# Designing a minibinder for a bacterial anti-sigma factor antagonist

Target sequence: MLNGDSIMEEKQINFTEKDINEVTVMCIKDERLDSRISHLYKQEFVKMKDAGIHDVVVDLSDVDFIDSSGLGSLLLGRRLFTADEGDLRIVGAHEKVSKMFEIAKLDRVFEFFDDLDSAVESFNEADV

Starting binder sequence: SIEDLSPKNRRRVEGHERFIEEIRRRKGGDAERIVRRTREKAAAYALRIGNMDLARYIRTLLA

Predicted starting complex, target first:
């Protein structure tokens, strides 16, 4: 089972998760979100969906590199959550990572936030 | 007991139940064994992320 508490085994991904104001925040701790590990993040997003989780913030503050496979994993997660009228929103994407979203033409697909509180509170605006 | 859940947790339960309904539609005679394991995993996930109200509610569905 992959999660932030069990990063010591044959770990292929490193992240933390917790609910903040009933929004699930996943902090990705892997420096590179790429083809080596993107399938494991897809599996994690499926686990979240199966548990009914659909309001998700992914914190990319520690991520220095993302490729098309990594972008694909985030896109899968967003599709899963929007099917339940939720979303996957992004916080902490640094300039190099944000540019990869732009190159892939995904900068208008995801909602981006500068800080975690703003991202979490954005899910309350859906009530309007 | 569903009344005790926040609106957001209620939506989470609704999403989980849509997945459960899909299992029942696809699996036929094996469905209830798979549903039970799916609920156990979902409750464990809710506990792991610190959502005690959601975890407790899902466990009531295992009875």
């Amino acid at each position: 089972m992959l999660n932030g508490d069990s990063i010591m085994e044959e770990k292929q991904i490193n992240f933390t998760e917790k609910d903040i104001n009933e929004v699930t925040v996943m902090c990705i701790k892997d420096e590179r979100l790429d083809s080596r590990i993107s399938h494991l993040y897809k599996q994690e997003f499926v686990k979240m969906k199966d548990a009914g989780i659909h309001d998700v913030v992914v914190d990319l503050s520690d991520v220095d590199f993302i490729d098309s496979s990594g972008l694909g994993s985030l896109l899968l997660g967003r599709r899963l959550f929007t099917a339940d009228e939720g979303d996957l929103r992004i916080v902490g994407a640094h300039e190099k990572v944000s540019k990869m979203f732009e190159i892939a033409k995904l900068d208008r697909v995801f909602e981006f936030f500068d800080d975690l509180d703003s991202a979490v509170e954005s899910f309350n605006e859906a009530d309007v | 007991s569903i009344e005790d859940l926040s609106p957001k947790n209620r939506r989470r339960v609704e999403g989980h139940e849509r997945f459960i309904e899909e299992i029942r539609r696809r699996k036929g005679g094996d469905a209830e064994r798979i549903v039970r394991r799916t609920r156990e995993k979902a409750a464990a996930y809710a506990l792991r992320i610190g959502n005690m109200d959601l975890a407790r509610y899902i466990r009531t569905l295992l009875a």

Every structure and outcome here comes from computational prediction, with nothing measured in a laboratory.

## Variant 1: G15I

Is G15I likely to hurt the interaction with the target?

Prediction: No, it should help greatly. G15, in the binder's first helix, only grazes target G52 and D84. Isoleucine packs against both and against target H54, probably filling space that glycine leaves empty. Although binder N9 loses its hydrogen bond to target E22, this variant becomes the working design.

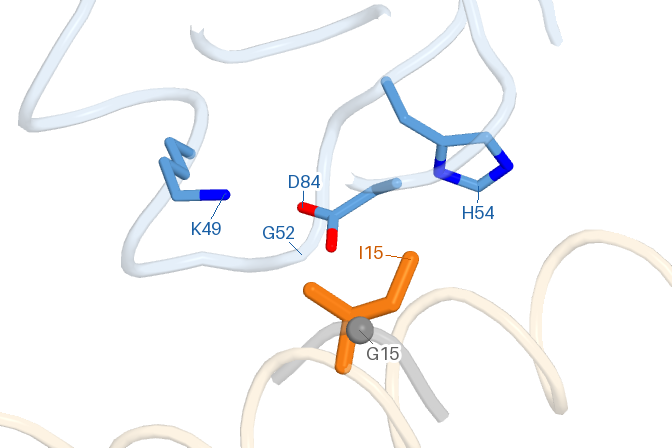
G15I beside target K49, G52, H54 and D84, with the old side chain gray, the new one orange and target residues blue. In every panel, a dashed line is a polar contact in that particular model; the description keeps to bonds found in a majority of the models.

## Variant 2: K8Y, R11E, R18T, R48I

Do these mutations enhance binding?

Prediction: No, binding is greatly diminished, and no reliable complex emerges. The original residues form salt bridges with the target: K8 with D55, R11 with E85, R18 with D84 and R48 with E17. Removing so much positive charge plausibly suits this acidic surface poorly, though no single mutation can be blamed. The working design stays.

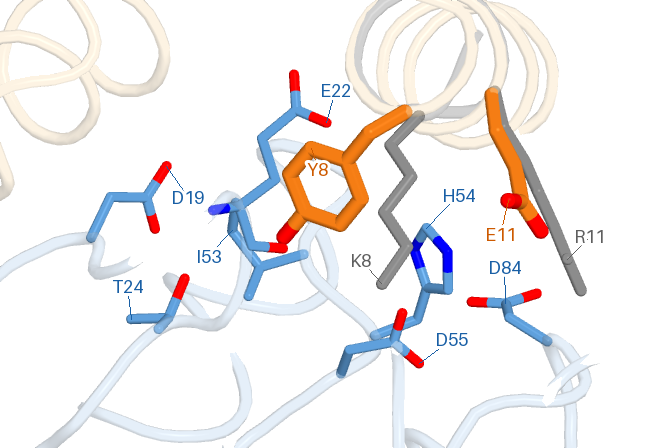
K8Y and R11E, laid onto the earlier pose, near target E22, H54, D55 and D84.

## Variant 3: I49S

Does I49S make the binder less sticky toward the target?

Prediction: Yes, much less sticky. I49, in the second helix, packs against target E17, K18, D19 and T24 and makes a backbone-to-backbone hydrogen bond with D19. With serine, the binder's placement is uncertain. A small polar side chain probably cannot supply the packing that holds this helix against the target strand, so I49 stays.

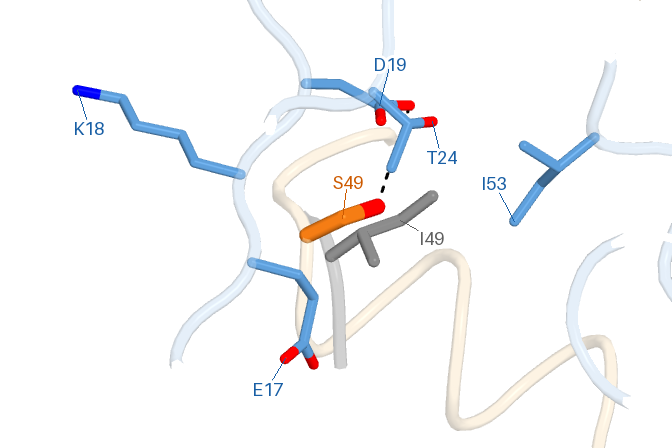
I49S with target E17, K18, D19, T24 and I53.

## Variant 4: Y45K

Is Y45K expected to raise or lower affinity?

Prediction: It should lower it sharply. Y45, in the second helix, hydrogen-bonds to target E17 and packs against E17, M48, A51 and I53. Lysine yields no dependable pose, perhaps because its slender chain covers this partly hydrophobic patch less well than a ring does. The mutation is set aside.

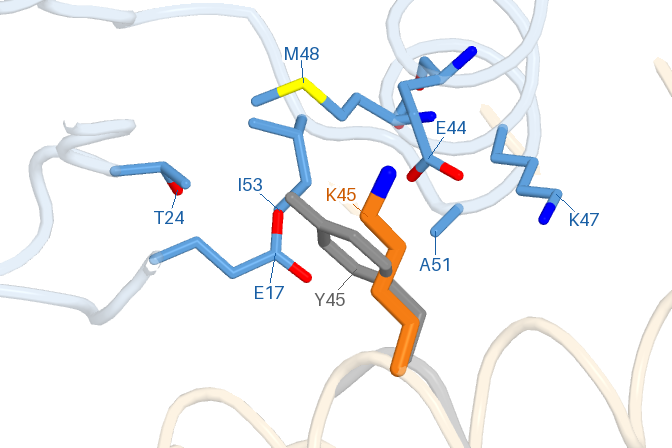
Y45K, laid onto the earlier pose, near target E17, M48, A51 and I53.

## Variant 5: T38A

What happens to binding with T38A?

Prediction: It improves. Neither residue at this second-helix position makes lasting contact with the target, and binder I49 loses its packing against target T24, so the contacts do not explain the gain. Alanine's greater preference for helices may contribute. T38A joins G15I in the working design.

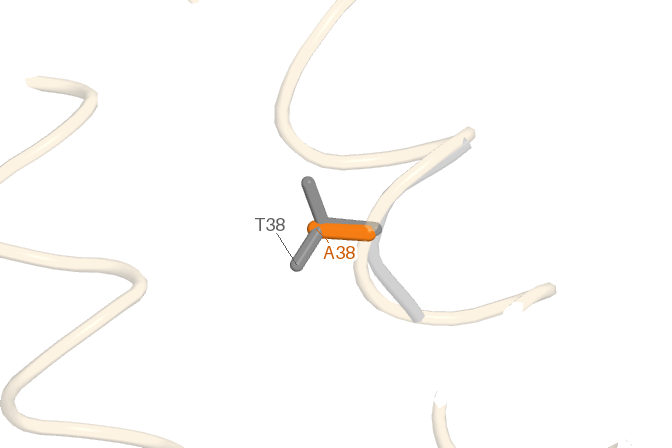
T38A, with no target residue close enough to be drawn.

## Variant 6: I15R, F19H, A38T, I58A

Is this combination likely to harm the interaction?

Prediction: Yes, it likely does. R15 retains isoleucine's packing partners and adds a hydrogen bond to the target D84 backbone and a salt bridge with target E85. H19, like F19, rests on target D50, while binder R11 loses its packing on target H54. Positions 38 and 58 make no lasting target contact.

The added bonds do not explain the decline. Undoing T38A or trimming I58 in the third helix might, but neither is isolated here. None of these mutations is kept.

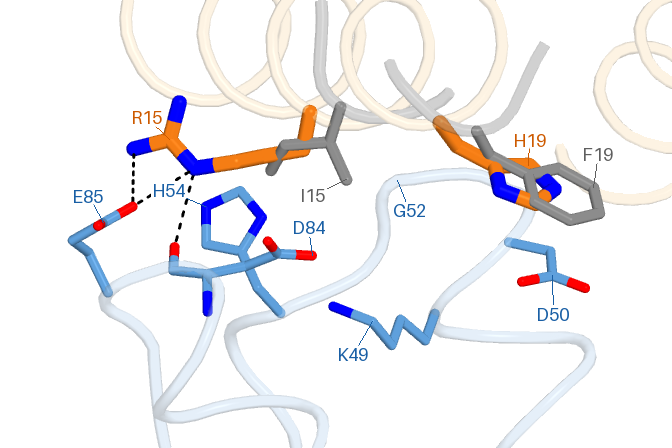
I15R and F19H near target D50, G52, H54, D84 and E85.

## Variant 7: D4E

Does D4E enhance binding?

Prediction: No, binding is essentially unaltered. Neither residue at this loop position engages the target steadily, and the swap preserves the negative charge. The working design keeps D4.

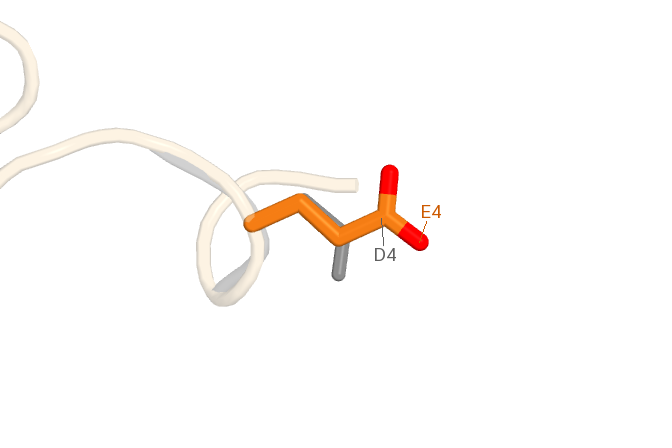
D4E, with no target residue within drawing range.

## Variant 8: Y45K

With A38 now present, does Y45K make the binder less sticky?

Prediction: Yes, less sticky. Lysine forms salt bridges with target E17 and E44 and still touches I53, but gives up tyrosine's packing on target E17, K47, M48 and A51. Binder R12 also loses contact with target I53. The charge pairing apparently fails to repay the lost packing, and Y45 stays.

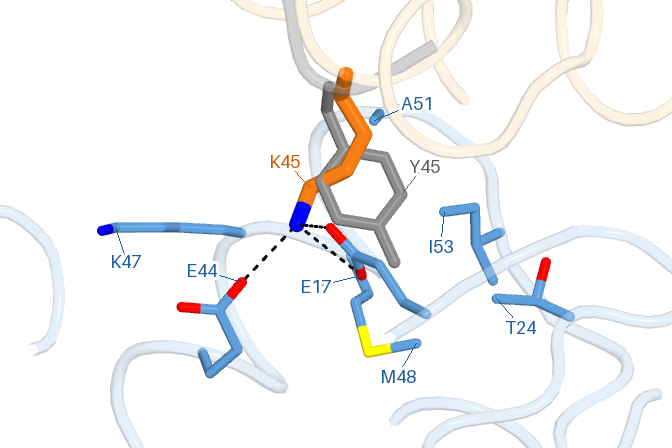
Y45K among target E17, E44, K47, M48, A51 and I53.

## Variant 9: I15G

Should I15G raise or lower affinity?

Prediction: It should lower it. Glycine gives up the packing on target H54 and only brushes G52 and D84. Binder R11 gains bonds to target H54 and D55, and binder R12 packs on H54, yet these seem a poor substitute for filling the space at position 15. I15 is retained.

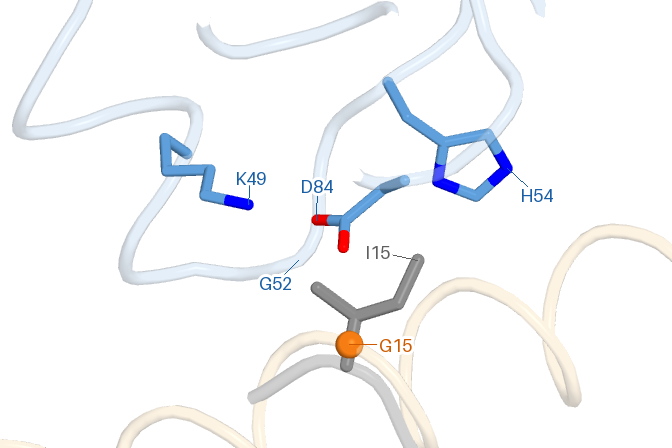
I15G beside target K49, G52, H54 and D84.

## Variant 10: R37E, Y45K, A55Y, A63Q

What happens to binding with this set?

Prediction: It improves. K45 forms salt bridges with target E17 and E44 and this time packs on E17 and A51 as well as I53. Tyrosine's contacts with target K47 and M48 disappear, as does binder R12's with I53. Binder positions 37, 55 and 63 have no persistent target contact before or after.

Since Y45K alone is unfavorable, the other mutations may help indirectly, but their contributions cannot be separated. All four enter the working design.

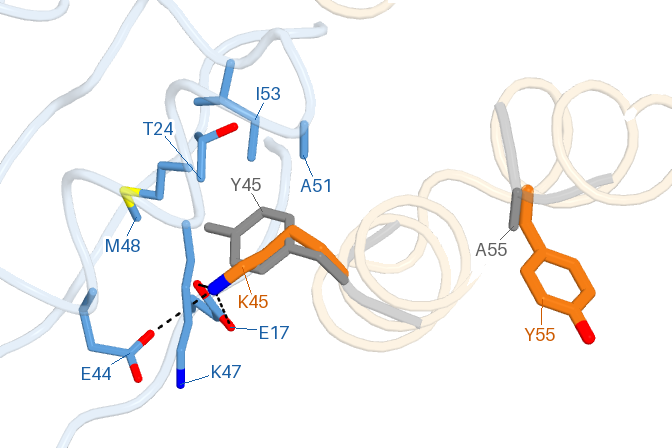
Y45K and A55Y, shown with target E17, E44, M48, A51 and I53.

## Variant 11: H16S

Is H16S likely to hurt the interaction?

Prediction: Yes, severely. H16, in the first helix, hydrogen-bonds to the backbone of target D50. Serine touches target A51 instead. Although it can also form hydrogen bonds, it is probably too short to make this one. H16 stays.

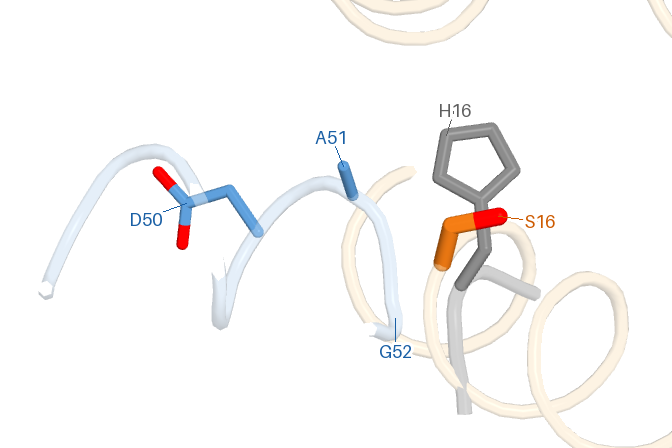
H16S next to target D50, A51 and G52.

## Variant 12: K8R, H16A, R18Q, R48E

Is binding enhanced by this combination?

Prediction: No, it is greatly diminished. R8 preserves lysine's contacts with target E22 and N124 and adds salt bridges to target D55 and D127. However, A16 trades the bond to target D50 for packing on A51, and Q18 loses the salt bridge to target D84. E48 replaces another salt bridge with a negative charge close to target E17 and E44. Together these changes probably outweigh any gain at position 8, and the variant is dropped.

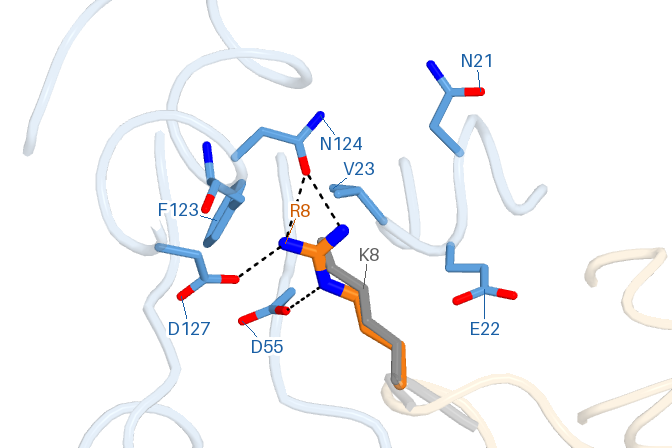
K8R near target E22, D55, N124 and D127.

## Variant 13: K8G

Does K8G leave the binder less sticky?

Prediction: Yes, far less. K8, early in the first helix, packs on target E22 and hydrogen-bonds to target N124. Glycine offers only a backbone hydrogen bond to E22, and a new contact between binder H16 and target A51 does not compensate. The lost reach probably matters, and glycine may also loosen the helix. K8 is kept.

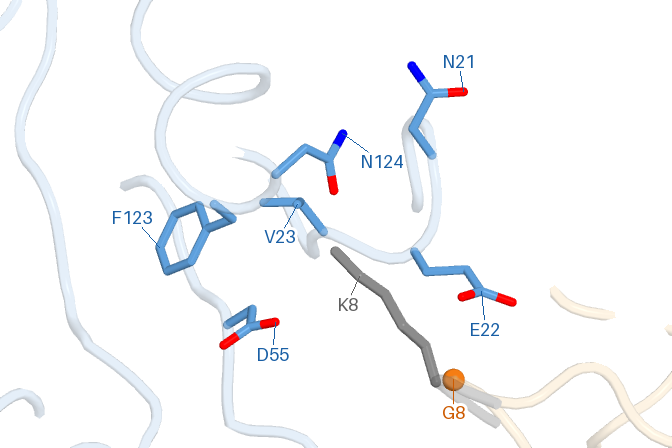
K8G near target E22, D55, F123 and N124.

## Variant 14: K45H

Is K45H expected to strengthen or weaken affinity?

Prediction: It should weaken it. Histidine hydrogen-bonds to target E17 and packs on E17 and I53, but loses the salt bridges and the contact with target A51. Binder R12 and H16 pick up packing on target I53 and A51, respectively. Shorter and mostly neutral, histidine may offer neither tyrosine's coverage nor lysine's charge pairing. K45 stays.

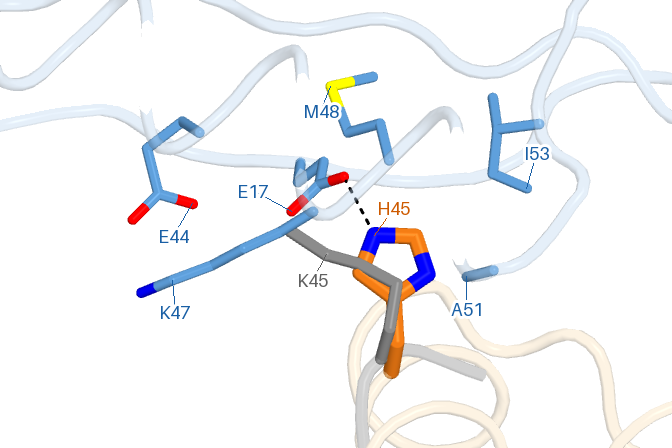
K45H among target E17, E44, A51 and I53.

## Variant 15: K8F, K45Y, I49F, N51S

What do these mutations do to binding?

Prediction: Binding gets much weaker, with no trustworthy pose. The mutations replace K8, which meets target E22 and N124, and K45, which pairs with target E17 and E44. They also alter I49 and loop residue N51, both hydrogen-bonded to target D19. Phenylalanine may fit poorly at 8 or 49, but the cause is unresolved. The working design is unchanged.

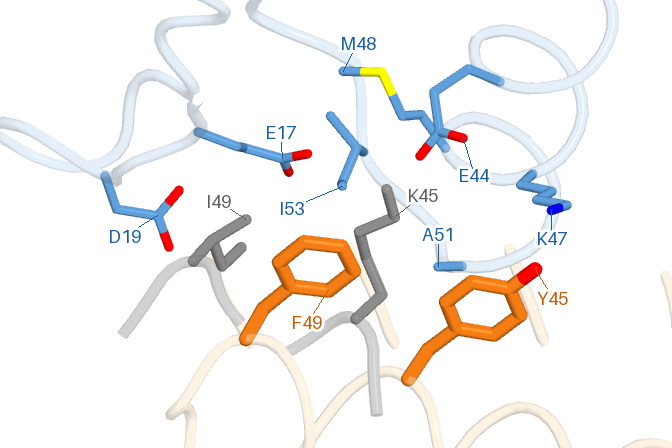
K45Y and I49F with target E17, D19, E44, A51 and I53.

## Variant 16: R48H

Is R48H likely to damage the interaction?

Prediction: Yes, badly. R48, in the second helix, both packs against target E17 and forms a salt bridge with it. With histidine, the complex cannot be modelled with confidence. This suggests that the site needs arginine's length and dependable positive charge, and R48 remains.

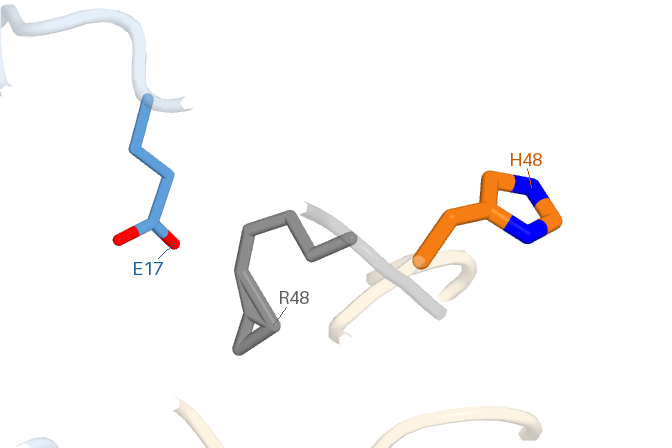
R48H, laid onto the earlier pose, beside target E17.

## Variant 17: H16F, F19M, K45R, R48A

Does this set enhance binding?

Prediction: No, it greatly diminishes it. M19 still packs on target D50. R45 keeps the salt bridges to target E17 and E44 and the contact with I53, but packs on M48 in place of E17 and A51. F16 exchanges the bond to target D50 for contact with A51, and A48 scarcely reaches target E17. Binder A42 loses target A51, while binder K8 gains a bond to the target F123 backbone.

The single mutations at 16 and 48 make those positions the likeliest causes. The variant is set aside.

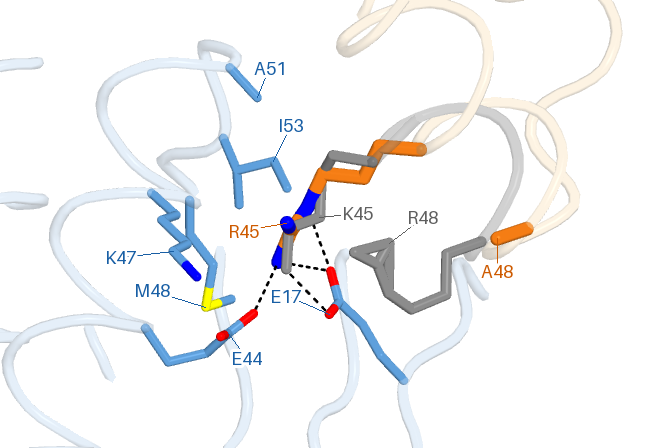
K45R and R48A near target E17, E44, M48, A51 and I53.

## Variant 18: R12S, R18K, F19Y, I49L

Do these mutations make the binder less sticky?

Prediction: Yes, much less, and its position becomes uncertain. R12, in the first helix, forms a salt bridge with target D19, hydrogen-bonds to T24 and the E22 backbone, and packs on G52. Serine is unlikely to span that network. The other mutations are conservative, but they also alter interface residues, so R12S is only a suspect. None is adopted.

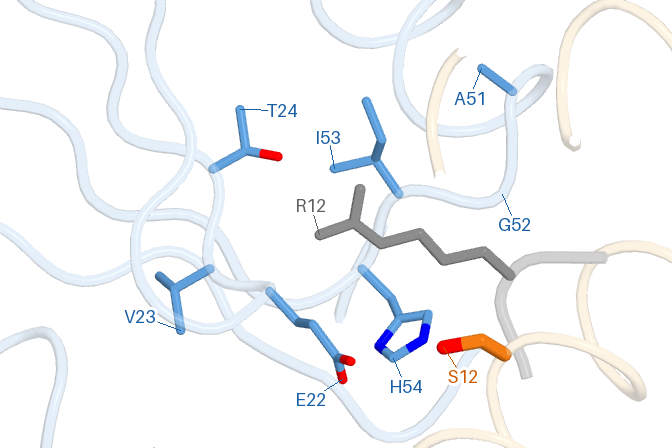
R12S near target E22, T24, G52 and H54.

## What this target wants from a binder

The best design is variant 10, carrying G15I, R37E, T38A, Y45K, A55Y and A63Q. It has a confidently modelled interface and is predicted to bind far better than the start.

Final binder sequence: SIEDLSPKNRRRVEIHERFIEEIRRRKGGDAERIVREAREKAAAKALRIGNMDLYRYIRTLLQ

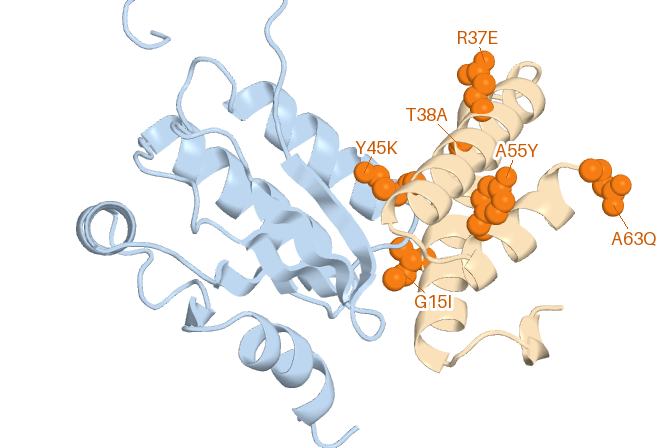
The final complex, with the target pale blue, the binder pale orange and side chains that differ from the start as orange spheres.

The predictions favor long, positively charged side chains facing the target's acidic residues. Single mutations support binder K8 by target E22 and N124, and binder R48 against target E17. Binder R11, R12 and R18 pair with target E85, D19 and D84, respectively, although they are only changed in groups.

The predictions also favor isoleucine at 15 to cover target G52, H54 and D84, isoleucine at 49 against the strand from E17 to D19, and histidine at 16 to reach the D50 backbone. Position 45 depends on context: tyrosine beats lysine as a single change, yet lysine belongs to the best combination, and in both favored settings the side chain touches target A51. Away from the interface, alanine is preferred to threonine at 38.

The changes to avoid, on these predictions, are shrinking the side chains at 8, 15, 16, 48 or 49, stripping positive charge from the interface, and placing an acid near target E17 and E44. Extra salt bridges alone do not ensure better predicted binding when packing or other bonds are lost.